# Redesigning a nanobody against a Salinigranum rubrum acyl-CoA thioesterase

The target is acyl-CoA thioesterase from Salinigranum rubrum: MDQPDLHYESAVEIRYSDLDTFGHVNNAVYATLCEEARVDYFRDLFDLGVHDISFVVARAELDYRNAIPDVGDVTIAVGITGFGRTSFTMGYELRYADEVVATAETVQVAVDEAGEPIEVPDEWREVVAAARDRSDGV

The starting nanobody, numbered sequentially along its chain: EVQLVESGGGLVQAGESLRLSCAASGSSSSPLSMGWYRQPPGKQREGVAAILNSGFATYAESVKGRFAISKANAKNTVYLQMNSLRPEDTAVYYCKVLIGLLYYWGQGTQVTVSS

Every structure and binding effect described here is a computed prediction, and none has been measured.

## The binder loops around target Glu123 and Trp124

The first design combines L32Y and S33L in the binder's CDR1 loop with N53S in CDR2. Leu32 rests against target Phe46, Glu123 and Val127, Ser33 hydrogen-bonds to target Glu123, and Asn53 has no steady partner. The result is a large predicted loss against the starting nanobody, which remains the incumbent. The model cannot place the variant reliably, perhaps because of added bulk and a missing hydroxyl at binder position 33.

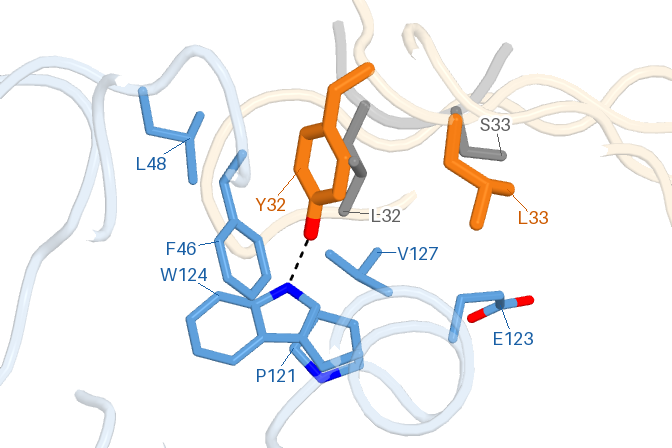
L32Y and S33L near target Phe46, Glu123 and Val127, with old side chains gray, new ones orange and target residues blue. Only one of the repeated predictions is pictured each time, with dashes for its possible hydrogen bonds; the text follows the consensus of the predictions, so the two can differ.

L101K and L102F alter CDR3, where Leu101 contacts target Ser54, Ala110, Pro121 and Trp124, and Leu102 grazes target Asp112, Glu113 and Ile118. Predicted affinity is far lower, and no dependable pose emerges. Lysine's charge may sit badly among mostly nonpolar neighbours.

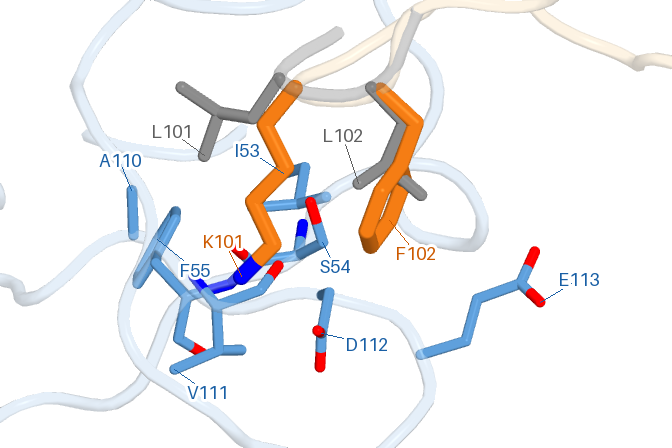
L101K and L102F overlaid on the incumbent's pose, near target Ser54, Ala110 and Asp112.

Next come S29I, S30M and G100A. The binder's Ser29 and Ser30 hydrogen-bond to target Asp52 and Asp47 respectively, while Gly100 bonds through its backbone to target Trp124. This design underperforms in silico, and its placement is uncertain. Neither isoleucine nor methionine can replace a serine hydroxyl, which may matter beside these aspartates.

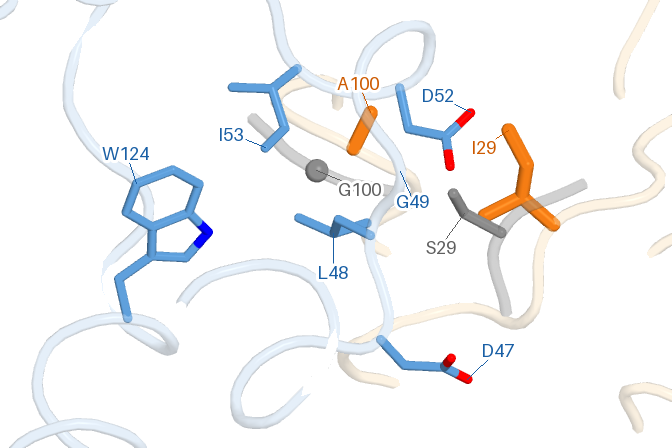
S29I and G100A with target Asp47, Asp52 and Trp124.

S27G changes a binder serine with no steady contact, and L101P replaces the leucine beside target Pro121 and Trp124. By the model, the pair is much less likely to bind. With no trustworthy pose, one can only suspect that proline distorts CDR3 and fills less of the leucine's space.

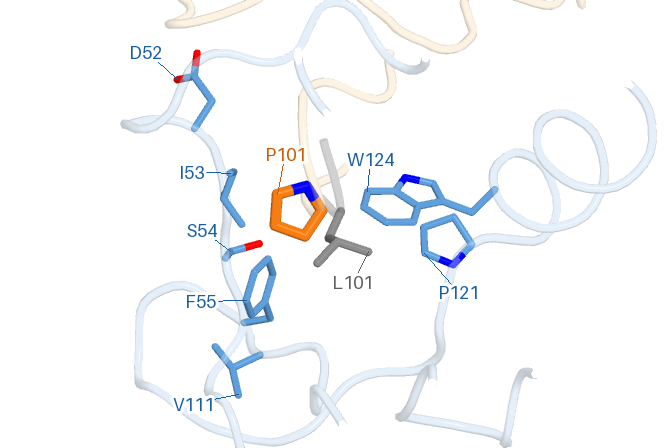
L101P overlaid on the incumbent's pose, near target Ser54, Pro121 and Trp124.

S33W and L52W replace two binder residues that touch target Glu123, with Leu52 also reaching target Glu126. A large predicted loss follows, without a settled binding mode. Two indole rings may be too much for this acidic helix face.

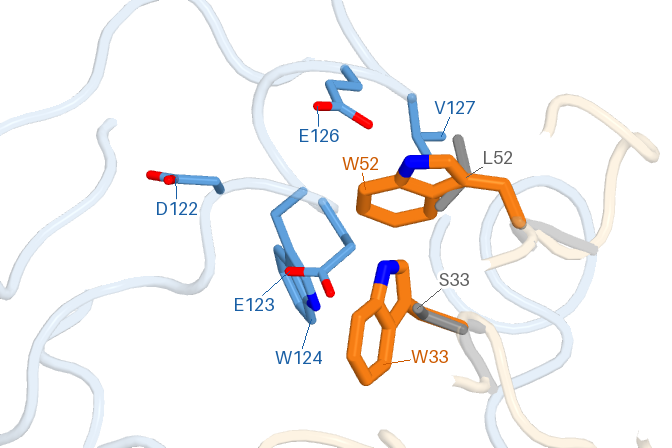
S33W and L52W overlaid on the incumbent's pose, beside target Glu123 and Glu126.

L32G and L101N remove the binder leucines that meet target Phe46 and Trp124, respectively. The design underperforms badly in silico and finds no clear pose. Both mutations give up nonpolar surface, a plausible cost on hydrophobic patches.

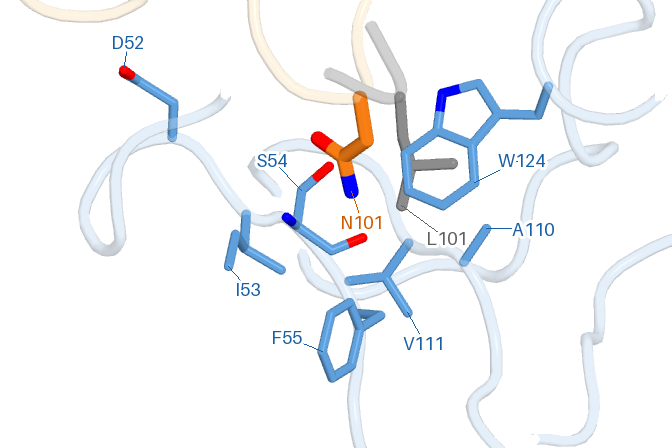
L101N overlaid on the incumbent's pose, near target Ser54, Ala110 and Trp124.

N53G trims a binder residue with no steady partner, while L98E replaces a leucine lying against target Pro121 and Glu123. Predicted affinity is much lower, and the complex is poorly defined. Repulsion between the new glutamate and target Glu123 is one possible cause.

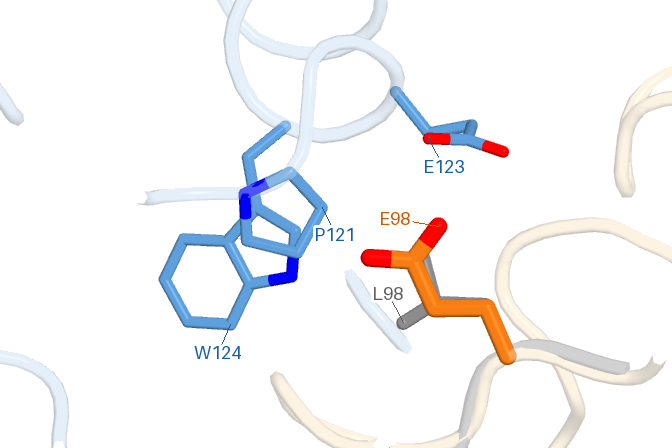
L98E overlaid on the incumbent's pose, with target Pro121, Glu123 and Trp124.

## The target loop from Asp47 to Ser54 and its surroundings

S30R, L52I and G100Y touch all three CDRs. Beforehand, Ser30 hydrogen-bonds to target Asp47, Leu52 contacts target Glu123 and Glu126, and Gly100 offers only its backbone bond to target Trp124. The design outperforms the start by a wide margin in silico and becomes the incumbent.

Binder Tyr100 keeps that bond, nestles among target Phe42, Leu48, Ile53, Ser54 and Trp124, and hydrogen-bonds to the backbone of target Ser54. Arg30 lies against target Asp47, their backbones bonded, while Ile52 retains only target Glu126. Elsewhere, binder Asn53 now bonds to target Asp47 and the Leu45 backbone, and Leu101 trades target Ser54 for Ile118. Tyrosine filling a largely hydrophobic hollow is the likeliest explanation, though no mutation is tested alone.

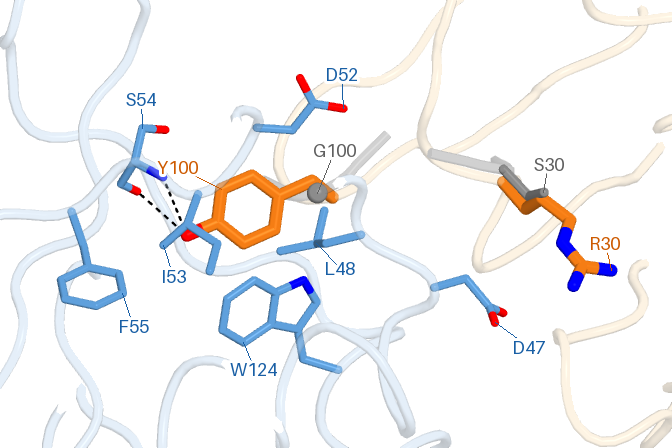
G100Y and S30R among target Asp47, Leu48, Ile53, Ser54 and Trp124.

On this new background come S27V and L98F. Binder Ser27 only brushes target Asp52, and Leu98 adjoins target Pro121 and Glu123. The model rates the variant much less likely to bind and cannot position it reliably. Since glutamate at binder position 98 also accompanies a loss, that site may need leucine's shape as well as its hydrophobicity.

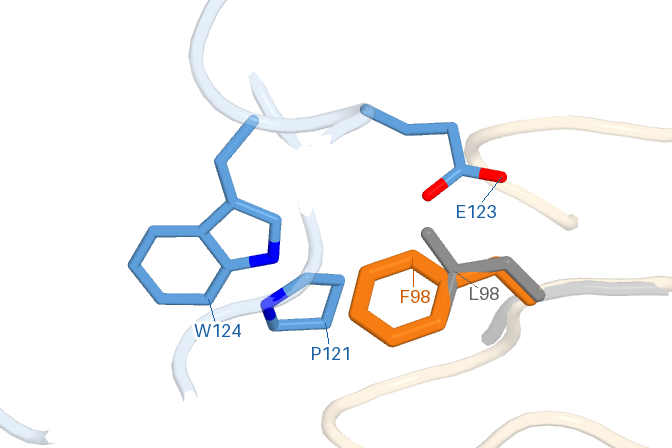
L98F overlaid on the incumbent's pose, near target Pro121, Glu123 and Trp124.

S29D and Y103T act on two hydrogen-bonding binder residues. Ser29 touches target Leu48 and bonds to Asp52 and the Gly49 backbone; Tyr103 lies along target Pro121 and bonds to Glu123. The predicted loss is large, with the pose unresolved. Aspartate could repel target Asp52, and threonine is probably too short to stand in for tyrosine.

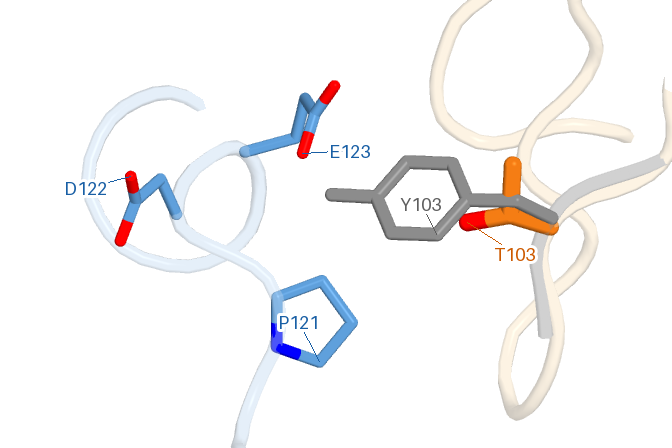
Y103T overlaid on the incumbent's pose, beside target Pro121, Asp122 and Glu123.

R30S restores the binder's original serine opposite target Asp47, and N53R replaces the asparagine bonded to target Asp47 and Leu45. Predicted affinity is far lower, and no convincing complex forms. Serine at position 30 allows a pose in the starting nanobody, so suspicion leans toward Arg53, which may be too long to reproduce asparagine's bonds.

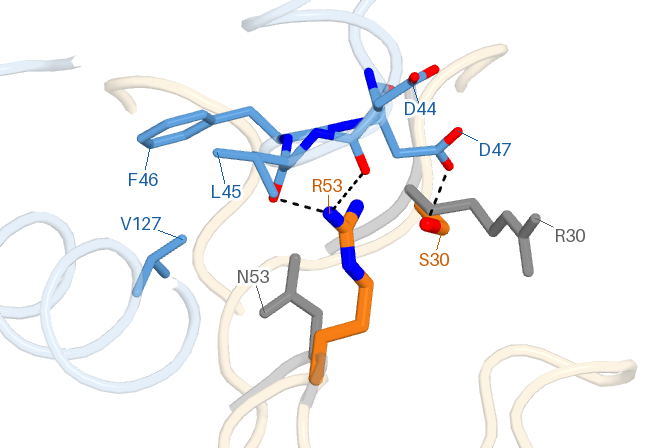
N53R and R30S with target Leu45, Phe46 and Asp47.

Y100L and Y103A exchange the binder tyrosine in the hollow by target Trp124 and the one bonded to target Glu123. This design falls far below the incumbent in silico, with no reliable placement. Each replacement lacks both ring and hydroxyl, so packing and hydrogen bonding probably suffer together.

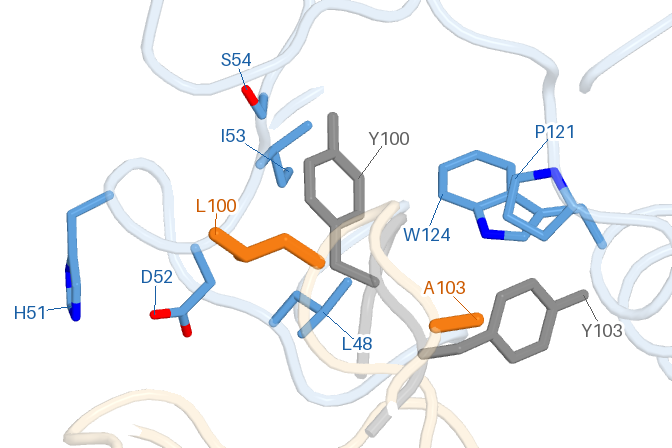
Y100L and Y103A near target Leu48, Ser54, Pro121 and Trp124.

## Nonpolar contacts around target Phe46 and Ile118

L32I and L102W follow. In the incumbent, binder Leu32 contacts target Phe46, and Leu102 just skims target Ile118. The pair brings a predicted gain and is carried forward as the new incumbent. Ile32 meets both target Phe46 and Val127, while Trp102 settles against target Ser54. Either could improve the fit, although leucine at position 32 also reaches Val127 in other designs, so that contact alone is a weak explanation.

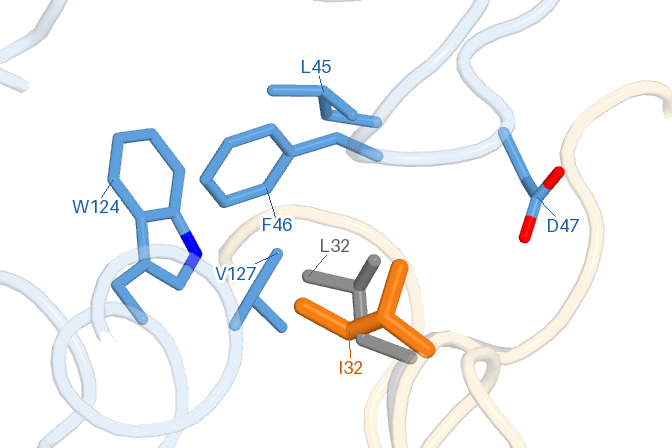
L32I with target Phe46, Trp124 and Val127.

R30T, I32L and Y100G change the binder's contacts with target Asp47, with Phe46 and Val127, and with the hollow beside Trp124, respectively. The outcome is a large predicted loss. Thr30 still bonds to target Asp47, and Leu32 touches target Phe46, Trp124 and Val127, but Gly100 keeps only its backbone bond. Binder Ser28 and Asn53 also lose bonds, while Ser29 gives up target Leu48 and gains a bond to the Asp47 backbone. The emptied hollow looks like the main cost, consistent with tyrosine's suspected role.

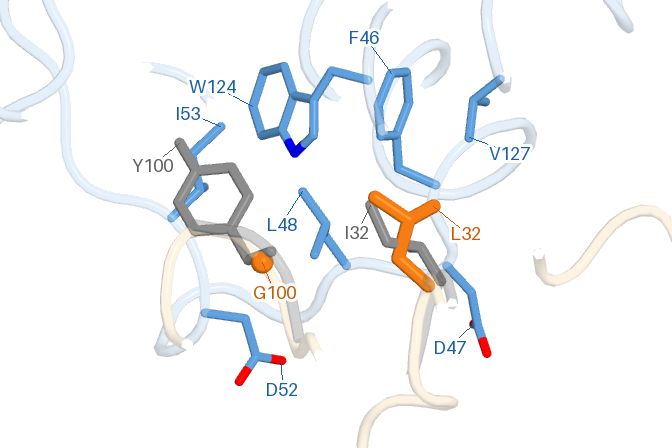
Y100G and I32L among target Phe46, Leu48, Ile53, Trp124 and Val127.

S54P changes the binder's own Ser54, which lightly touches target Ala130 and Arg134. It comes with L101I, at the leucine contacting target Ala110, Ile118, Pro121 and Trp124. By the model, binding becomes much less likely. Ile101 keeps the same partners, Pro54 grazes target Arg134, and Ile52 gains target Glu123. However, binder Ser29, Arg30 and Asn53 lose their bonds to the target backbone. The local contacts explain little, though proline might shift CDR2 and its neighbours.

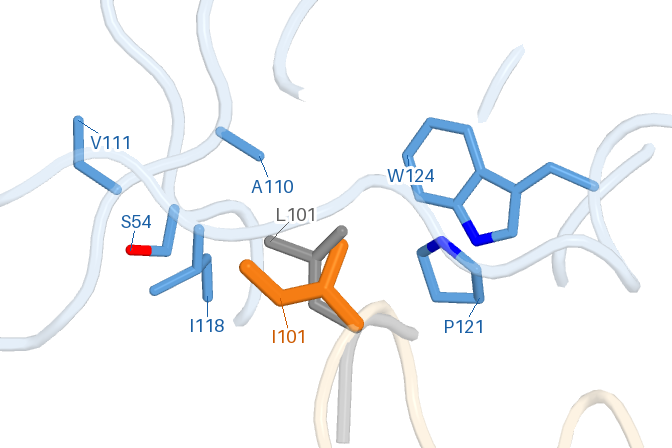
L101I with target Ala110, Ile118, Pro121 and Trp124.

## The acidic edges at target Asp47 and Glu123

N53K and L98K put lysines where binder Asn53 bonds to target Leu45 and Asp47, and where Leu98 meets target Pro121 and Glu123. The design underperforms severely in silico and lacks a credible pose. Opposite charge is apparently not enough when a short polar group and a nonpolar contact are sacrificed.

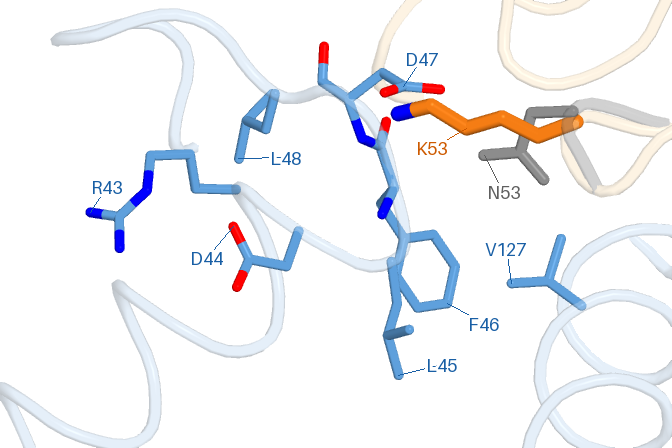
N53K overlaid on the incumbent's pose, near target Leu45, Phe46 and Asp47.

S29R, N53R and Y103I replace binder residues that hydrogen-bond to target Gly49 and Asp52, to Leu45 and Asp47, and to Glu123, respectively. Predicted affinity is again far lower, and the binding mode is unclear. The arginines may overshoot bonds made by short side chains, and isoleucine has no hydroxyl to offer.

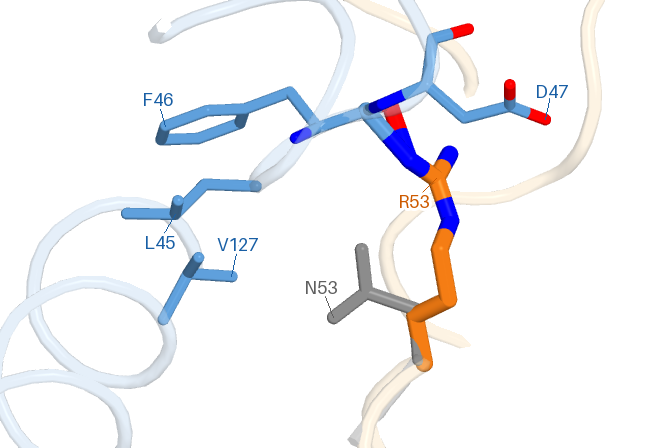
N53R with target Leu45, Phe46, Asp47 and Val127.

S33L, L98Y and L101Y enlarge three binder residues. Ser33 touches target Glu123, Leu98 touches target Pro121 and Glu123, and Leu101 sits by target Ile118 and Trp124. The model returns a large predicted loss and no firm placement. Crowding is a reasonable guess, but it cannot be pinned on one position.

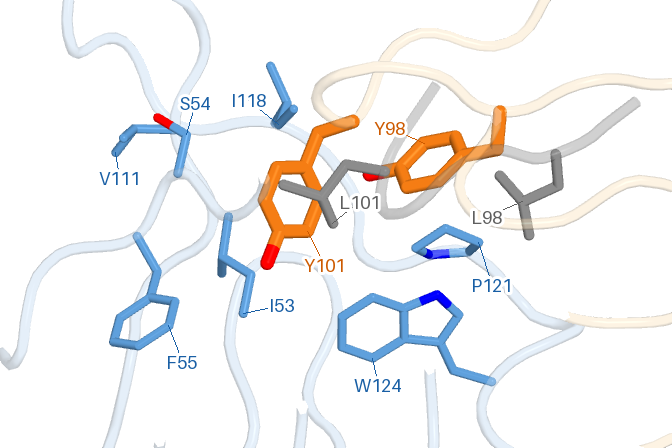
L101Y and L98Y near target Ile118, Pro121 and Trp124.

## What this target wants from a binder

The best design carries S30R, L32I, L52I, G100Y and L102W: EVQLVESGGGLVQAGESLRLSCAASGSSSRPISMGWYRQPPGKQREGVAAIINSGFATYAESVKGRFAISKANAKNTVYLQMNSLRPEDTAVYYCKVLIYLWYYWGQGTQVTVSS

It far outperforms the start in silico, with a moderately confident predicted interface.

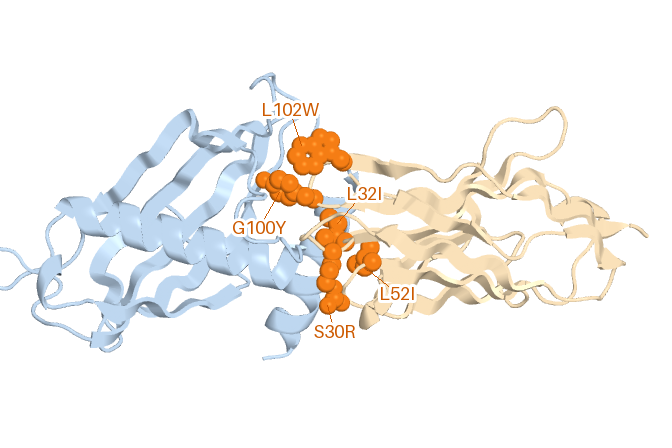
The whole final complex, with the target pale blue, the binder pale orange and side chains that differ from the start as orange spheres.

The predictions favor tyrosine at binder position 100, filling the hollow between target Phe42, Leu48, Ile53 and Trp124 while bonding to the Ser54 backbone. Around it, they favor medium-sized aliphatic residues: Ile32 against target Phe46 and Val127, Leu98 against target Pro121, and Leu101 against target Ala110, Ile118, Pro121 and Trp124. Binder Ile52 and Trp102 accompany predicted gains, though their own contributions are unknown.

At the acidic edges, the model favors well-placed hydrogen bonds: binder Ser28 and Ser29 to target Asp52, Arg30 and Asn53 to target Asp47, and Tyr103 to target Glu123, with a small Ser33 alongside.

The predictions argue against charged or aromatic residues at binder positions 98 and 101, bulk at 33, long basic side chains at 53, and giving up Ser29 or either interface tyrosine. Because every mutation is tested in combination, these preferences remain inferences.